# Side-chain replacements in a minibinder against a death-on-curing family toxin

The target is a type II toxin-antitoxin system death-on-curing family toxin from an Acidobacteriota bacterium.

Target sequence: MAEFSYVTVAEAMEMHRLLIDEFGGMHGLRDRGLLEAAIYRPQNGYYDDLIHEAAALMESMAKNHAFLDGNKRISFAVTDTFLRLNGQYLEVEPLTAHQFITNAIGKREFRVRQIREWLSGIAQPVRE

Starting binder: EDEARLMVFILLFLLKEAPKIGLSFFDLFFGGNLSEEKRKKVYEVFKNYVKKNGFDEKLFKAFVKFMSGKSKKTSKEIEKEVKKVL

The predicted pose of the binder on its target:
């Protein structure tokens, strides 16, 4: 089993606060348990690799609705951070990422398998 | 581990500083193509942090790793750019 570095619950909460500060919306955590579930999901041992774990994280952060606002934006930000901690980055424009998330949710295609495929196409290793 | 916590610390610090130096939250997330001009602005923020708090090798390495995902440059090239500013 690969040992990855993970974003913590406290770090996700602070990142969300800064997102709301910049873009507006309601501050606030609606349900801490839902946030914890999303953050710990990639760590439960069921996923094959880094991108698979990232897809699980992204799905849960977006769909668990742990925050009052900004759940889509924090889902991508936390996922991007998780990948960076593990030597990957996402080569994608923010608007394109937002549109993928919004469209996939609307079409009921925002699931681990589809997110994994999308992330695989845009993830790049950090160059040495 | 320590490096991961330092990288997230750097990200959160830069998110607080970004509006003051003309960068957005989006410039700090998402890979690719932070221009040379914008990278230099981020390097100045790090330089000022080092002036106030002292140089820390672990923090420097974490900063280089963070910046390496913001351009097509290698980690070694980014390291050279940062050292020139310090």
């Amino acid at each position: 089993m690969a040992e990855f570095s993970y974003v913590t619950v406290a770090e996700a909460m602070e990142m969300h606060r800064l997102l709301i500060d910049e873009f507006g919306g309601m501050h606030g955590l609606r349900d801490r348990g839902l946030l914890e579930a999303a953050i710990y999901r990639p760590q439960n041992g069921y996923y094959d690799d880094l991108i698979h774990e990232a897809a699980a994280l992204m799905e849960s952060m977006a769909k668990n609705h742990a925050f009052l606002d900004g759940n889509k934006r924090i889902s991508f930000a936390v996922t991007d951070t998780f990948l960076r901690l593990n030597g990957q980055y996402l080569e994608v424009e923010p608007l394109t990422a937002h549109q993928f998330i919004t469209n996939a949710i609307g079409k009921r295609e925002f699931r681990v398998r589809q997110i994994r495929e999308w992330l695989s196409g845009i993830a790049q290793p950090v160059r040495e | 581990e320590d490096e991961a916590r330092l990288m997230v610390f750097i990200l959160l610090f830069l998110l607080k500083e970004a509006p003051k130096i003309g960068l957005s939250f989006f410039d700090l997330f998402f890979g690719g193509n932070l221009s040379e001009e914008k990278r230099k602005k981020v390097y100045e923020v790090f330089k000022n942090y080092v002036k106030k708090n002292g140089f820390d090798e672990k923090l420097f390495k974490a900063f280089v790793k963070f910046m390496s995902g913001k351009s097509k440059k290698t980690s070694k090239e980014i390291e050279k750019e940062v050292k020139k500013v310090l």

All structures here are computed, and so is every verdict on whether binding rises, falls or holds; nothing is measured.

## Helix 1 and its neighbors

With M7W/P19K, predicted binding comes out stronger than for the starting design. In the binder's helix 1, M7 rests against target L85, and the larger W7 reaches target R84 too. P19 has no stable contact, whereas K19 lies along target E22 and hydrogen bonds to D21 and E22, with backbone atoms involved. Binder L15 also gains target L19 and F23, although binder K72 loses its salt bridge to E91. Broader packing or removing a proline from the helix could each help. Both replacements enter the template, the best design so far.

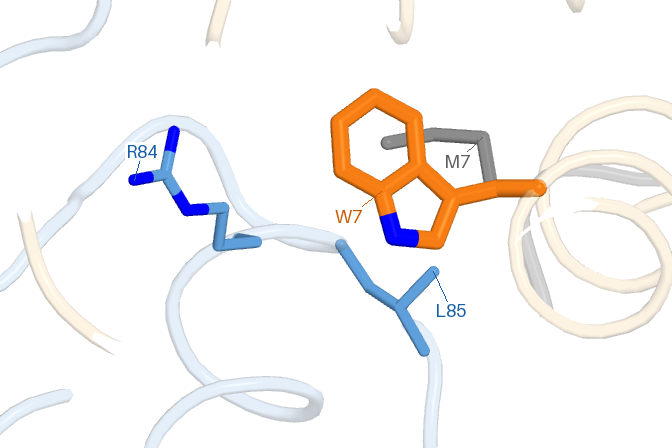
M7W beside target R84 and L85, with the old side chain gray, the new one orange and target residues blue. Throughout, dashed lines are the polar contacts of just the one model drawn; the discussion ignores those that don't recur across predictions.

The L15Y/F25L/F29N candidate is predicted to associate far less readily than the template. Binder L15 covers target L18, L19 and F23, while F25 and F29 in helix 2 share a largely hydrophobic surface around target L19 and A77. The candidate has no reliable docked structure, so its contacts are unknown. Shrinking both rings and adding polar groups probably disrupts that packing. The template stays.

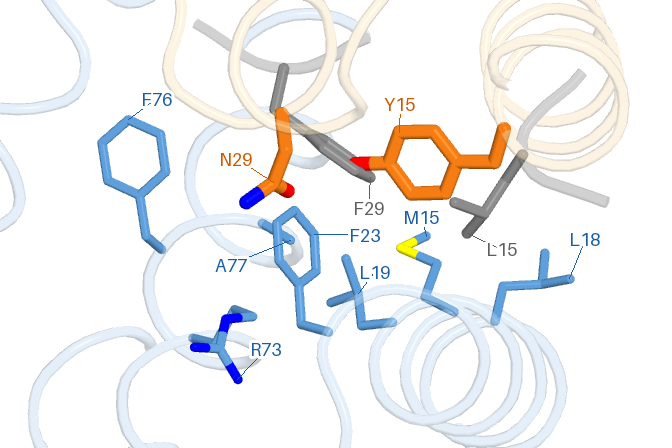
F29N and L15Y with target M15, L18, L19, F23, R73, F76 and A77.

Computationally, the binder carrying W7F/K61R binds comparably to the template. F7 touches target R84 and L85 just as W7 does, suggesting that the smaller ring is enough. Position 61, in helix 4, makes no lasting target contact as lysine or arginine. Neither replacement is adopted here.

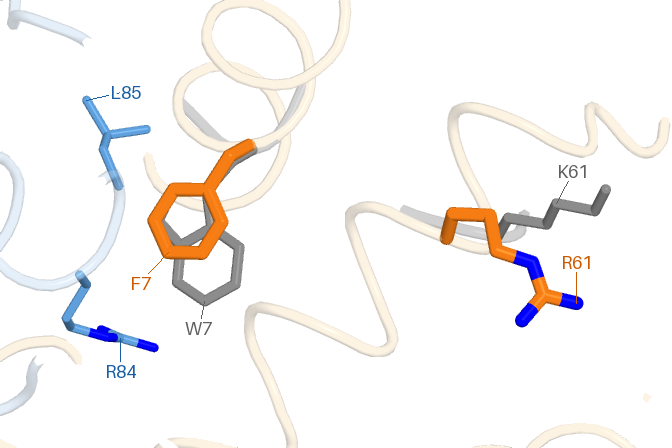
W7F and K61R, with target R84 and L85 drawn.

With R5K/L15E/T74G, modelled binding is much weaker than for the template, which is retained. Binder R5 forms a salt bridge with target E11 and a hydrogen bond to the Y6 backbone, while loop residue T74 only grazes target E128. The candidate cannot be placed with confidence. My main suspect is L15E, since burying a carboxylate against target L18, L19 and F23 should be costly, but it is not tested alone.

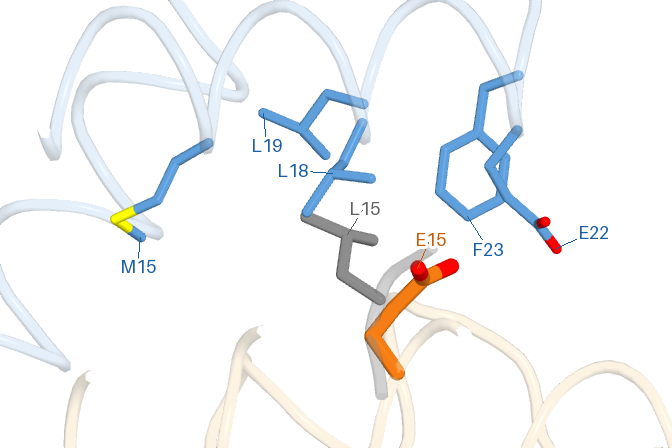
L15E with target M15, L18, L19, E22 and F23.

## Helix 2 and the surrounding contacts

The K16R/F25W candidate is expected to associate less readily than the template and is set aside. In helix 1, R16 keeps the lysine's contact with target L18 and adds a salt bridge to E14, but also approaches the positive R17. W25 keeps the phenylalanine's contacts with target L19, F23, R73 and A77 while losing F76. The indole may fit less well, or repulsion may offset the new bridge.

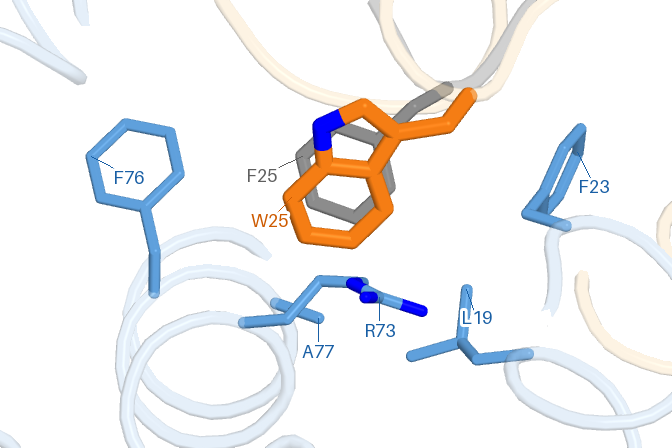
F25W among target L19, F23, R73, F76 and A77.

Computationally, the binder carrying L15E/K19Q/F26Y binds very unfavorably compared with the template. In the template, L15 sits on hydrophobic target side chains, K19 engages target D21 and E22, and F26 touches target P94. No trustworthy complex emerges for the candidate. Glutamate at 15 has now accompanied a large drop with different partners, which strengthens the suspicion against it. The template is unchanged.

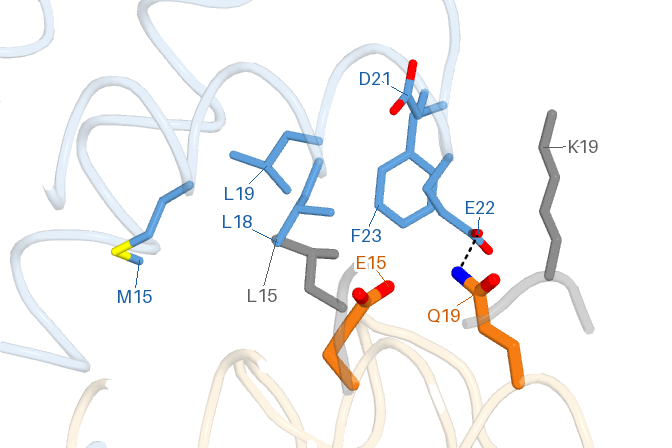
L15E and K19Q with target M15, L18, L19, D21, E22 and F23.

With E1M/F29I/D56S, predicted binding falls far below the template's, so none is kept. Binder positions 1 and 56 lie in loops and have no steady target contact before or after. F29 spans target M15, L19, A77 and D80; I29 keeps only D80 and adds a backbone hydrogen bond to R84. Binder L15 also loses target L19 and F23. The likeliest explanation is that a short, branched side chain cannot fill the ring's space.

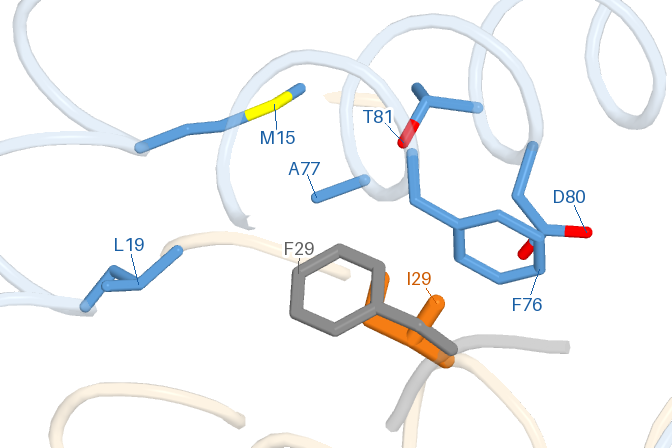
F29I with target M15, L19, F76, A77, D80 and T81.

The W7F/F26D/F66L candidate is predicted to associate more readily than the template. F7 preserves the contacts with target R84 and L85, and D26 touches target P94 as F26 does. In helix 4, F66 has no steady contact, but L66 makes a backbone hydrogen bond to target R84, while binder F30 and G69 lose theirs. Binder K65 now bonds to the target's L85 backbone, and binder L28 and F29 gain target F23 and F76, respectively.

Since W7F was in a neutral candidate earlier, the gain probably comes from position 26, 66 or both, perhaps by letting the helices settle differently. This candidate becomes the template.

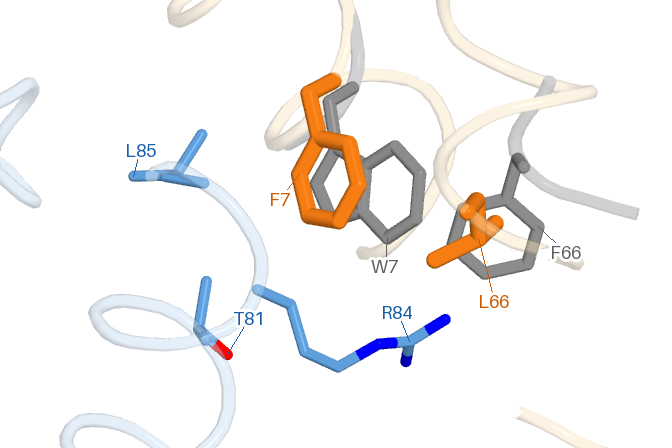
W7F and F66L near target T81, R84 and L85.

Computationally, the binder carrying R5M/S24E/F29L binds far less favorably than this new template, and its position on the target is uncertain. Methionine cannot reproduce R5's salt bridge with target E11. S24, just before helix 2, only brushes target F23, but a glutamate there could sit near target E22. Leucine also lacks the flat ring that F29 spreads between target M15 and F76. Any of these could contribute, and all are dropped.

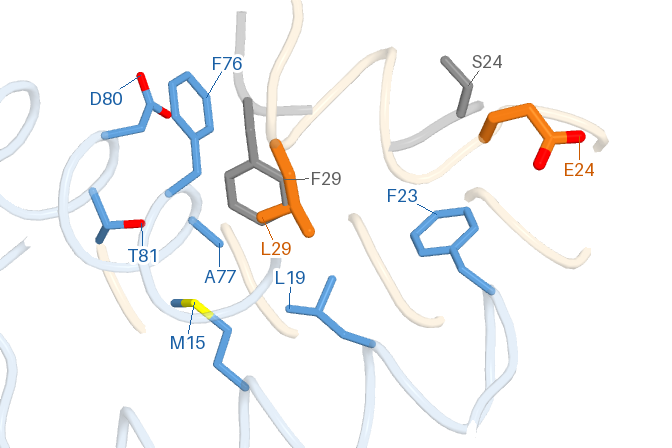
F29L and S24E, overlaid on the template's pose, with target M15, L19, F23, F76, A77, D80 and T81.

With F25V/M67K/S68T, computed binding is much weaker than for the template, which stands. V25 still touches target L19 and F23 and picks up E22, but gives up R73, F76 and A77. K67 loses the methionine's marginal contact with target R84, while T68 meets target V126 more fully than serine does. Valine seems too short to bridge the two target helices that F25 contacts.

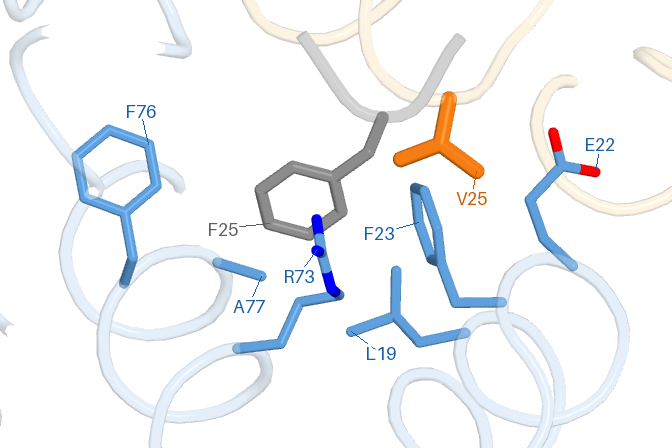
F25V with target L19, E22, F23, R73, F76 and A77.

The F25Y/K65R/L66M candidate is expected to associate about as readily as the template. Y25 retains the phenylalanine's contacts, reaches target H98 and hydrogen bonds to the backbone of R73 and A77. R65 and M66 preserve the hydrogen bonds to target L85 and R84, though R65 no longer rests against L85. A six-membered ring appears to suit position 25, with the new bonds perhaps just repaying the cost of burying a hydroxyl. The template keeps its place.

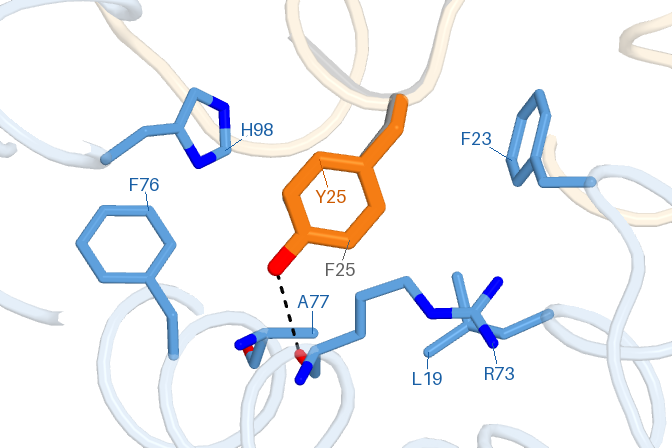
F25Y among target L19, F23, R73, F76, A77 and H98.

Computationally, the binder carrying L12M/F25H/G31P binds much less favorably than the template and is discarded. In helix 1, M12 matches the leucine's contacts with target E14, M15 and L18. H25 leaves target F23, R73, F76 and A77 and hydrogen bonds to E22 instead. In the following loop, P31 touches target Y89, L90 and E91 but loses G31's backbone pairing with L90. The histidine may be too polar for the phenylalanine's site, and proline has no amide hydrogen to donate.

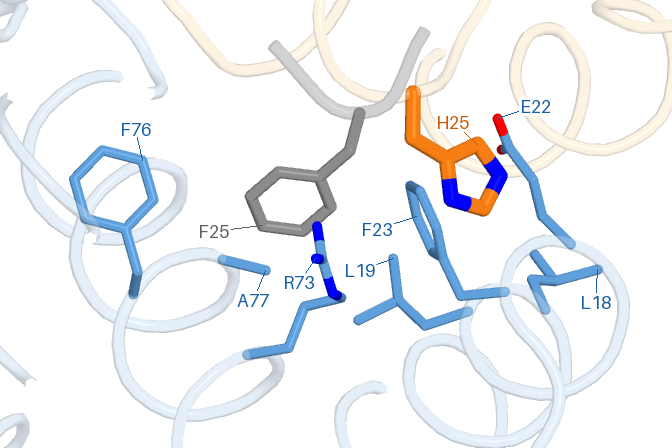
F25H with target L18, L19, E22, F23, R73, F76 and A77.

## The acidic edge and the loops

With K19R/G31N, predicted binding comes out weaker than for the template, so both are left behind. R19 gains a salt bridge with target E22 but loses the lysine's hydrogen bond to the D21 backbone. N31 touches target Y89 and, like proline, gives up the backbone pairing with L90. Glycine may allow a loop shape that other residues resist, though the arginine could share the blame.

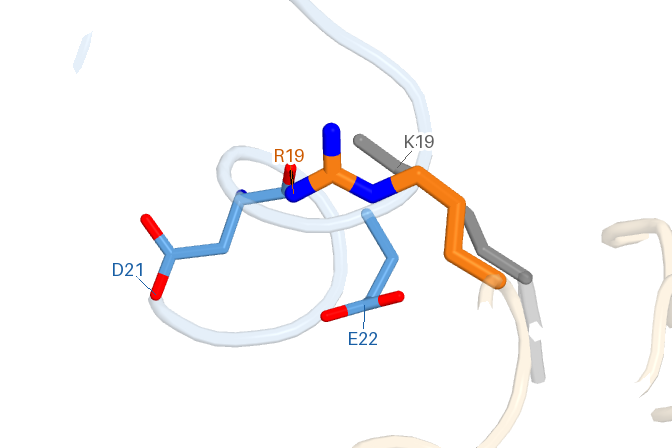
K19R beside target D21 and E22.

The F9P/K70E candidate is predicted to associate far less readily than the template. Binder loop residue K70 sits near the like-charged target R84, and E70 turns that into a salt bridge. Position 9 has no steady target contact either way, but proline there probably distorts helix 1. Binder F29 loses target M15, and binder K65 loses target L85. Any benefit of the charge reversal remains unknown, and neither replacement is kept.

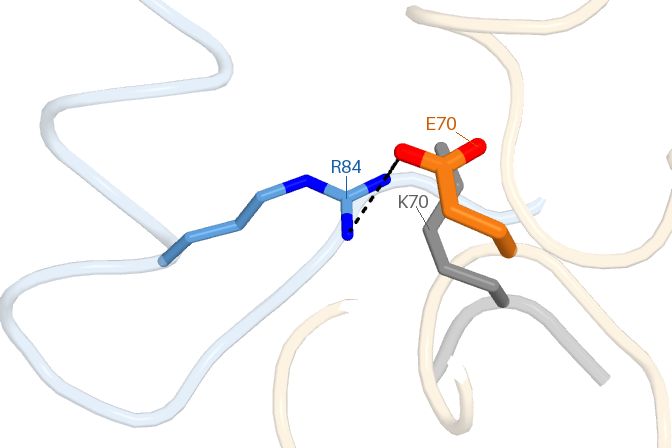
K70E beside target R84.

Computationally, the binder carrying L12V/F30Y binds unfavorably compared with the template, which carries on. V12 keeps target E14 and L18 but no longer reaches M15, and binder L15 loses target L19 and F23. In the loop after helix 2, Y30 touches the same target residues as F30: F76, V92, P94 and A97. Valine may loosen the packing of helix 1, or the hydroxyl may be unwelcome on that nonpolar patch.

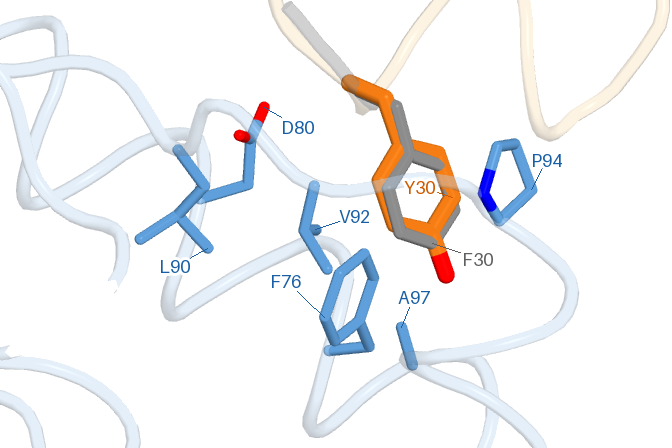
F30Y with target F76, D80, L90, V92, P94 and A97.

With A18H/F25Y/F29Y, modelled binding is far weaker than for the template, and the candidate is dropped. Binder A18 only skims target E22 and F23, whereas H18 hydrogen bonds to E22. Y29 keeps target A77 and D80 but loses M15, L19 and F76, and Y25 now loses R73, F76 and A77. Because Y25 was accommodated earlier, I suspect that H18 or the hydroxyl at 29 displaces helix 2.

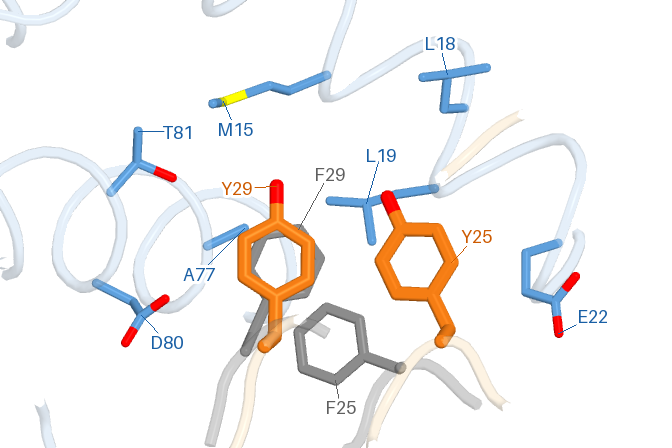
F29Y and F25Y with target M15, L18, L19, E22, A77, D80 and T81.

The D26F/S75P candidate is expected to associate less readily than the template. The restored F26 adds target A97 to its P94 contact, but binder F30 loses P94 and F29 loses target F76. In helix 5, S75 hydrogen bonds to the target's R127 backbone through both its own backbone and its side chain. Proline loses those bonds and simply leans on target E128. Either change could explain the decline, so D26 and S75 stay.

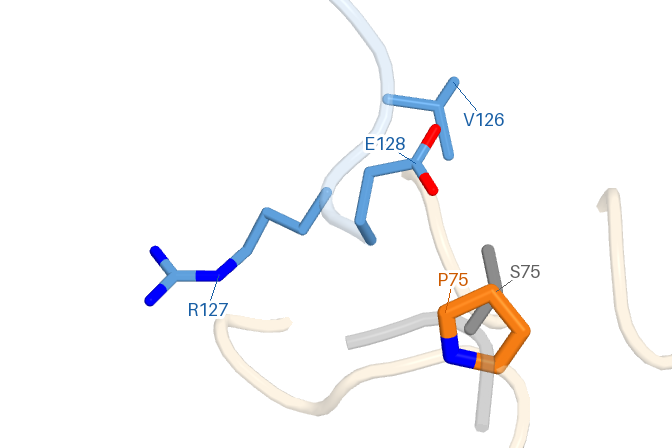
S75P beside target V126, R127 and E128.

Computationally, the binder carrying K16H/K19R binds less favorably than the template. H16 touches target L18 as the lysine does, and R19 again trades the bond to target D21 for a salt bridge with E22. That bridge is evidently no guarantee of a gain, but these small contact changes do not clearly explain the result. Both lysines stay.

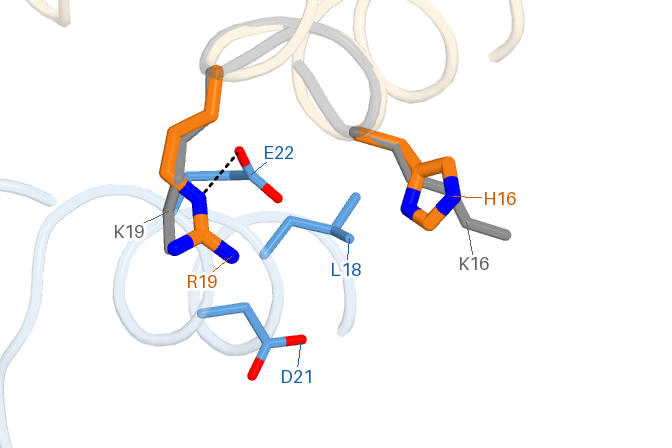
K19R and K16H with target L18, D21 and E22.

With K16E/F30L/K76T, predicted binding is weaker than for the template, and none is adopted. E16 still touches target L18, and binder position 76 barely reaches target E128 with either side chain. L30 holds on to target F76 and P94 but loses the phenylalanine's contacts with V92 and A97. Reduced hydrophobic coverage is a plausible cause, though the charge changes may matter too.

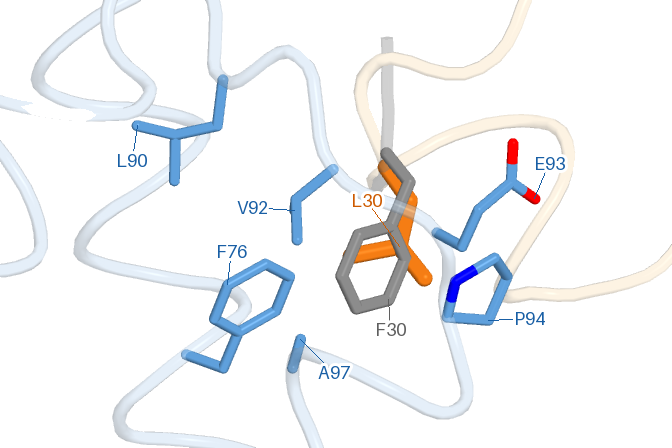
F30L with target F76, L90, V92, E93, P94 and A97.

## The whole interface

The best design overall carries M7F/P19K/F26D/F66L relative to the start. It is predicted to bind far more strongly than the starting design, and its modelled interface is confident.

Final binder: EDEARLFVFILLFLLKEAKKIGLSFDDLFFGGNLSEEKRKKVYEVFKNYVKKNGFDEKLFKAFVKLMSGKSKKTSKEIEKEVKKVL

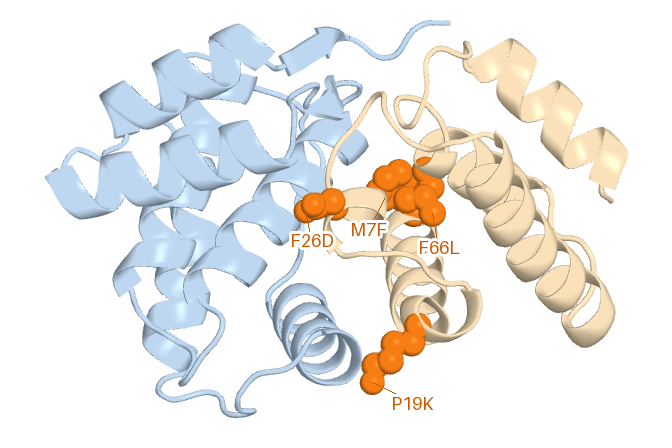
The final complex, with the target pale blue, the binder pale orange and side chains that differ from the start shown as orange spheres.

Replacements always come in groups here, so preferences at single positions are inferences. The predictions favor a hydrophobic center built on binder F25, F29 and F30, covering target M15, L19, F23, F76, A77, V92, P94 and A97. Position 25 suits phenylalanine and can accept tyrosine, while 29 and 30 do best as phenylalanine. Along helix 1, they favor leucines at 12 and 15 against the target's E14–F23 stretch, and an aromatic ring at 7 against target R84 and L85. The pairing of D26 with L66 suggests that aromatic bulk is not needed everywhere.

Around that center, the predictions favor binder R5 facing target E11, K16 beside target L18, and K19 at target D21 and E22. They also favor keeping the backbone hydrogen bonds from binder G31 to target L90, K65 to L85, L66 to R84 and S75 to R127. Avoid charge at 15, small side chains at 25, any of the tested substitutes at 29, and proline within helix 1 or where the backbone pairs with the target. An extra salt bridge at the edge is not expected to make up for lost packing in the center.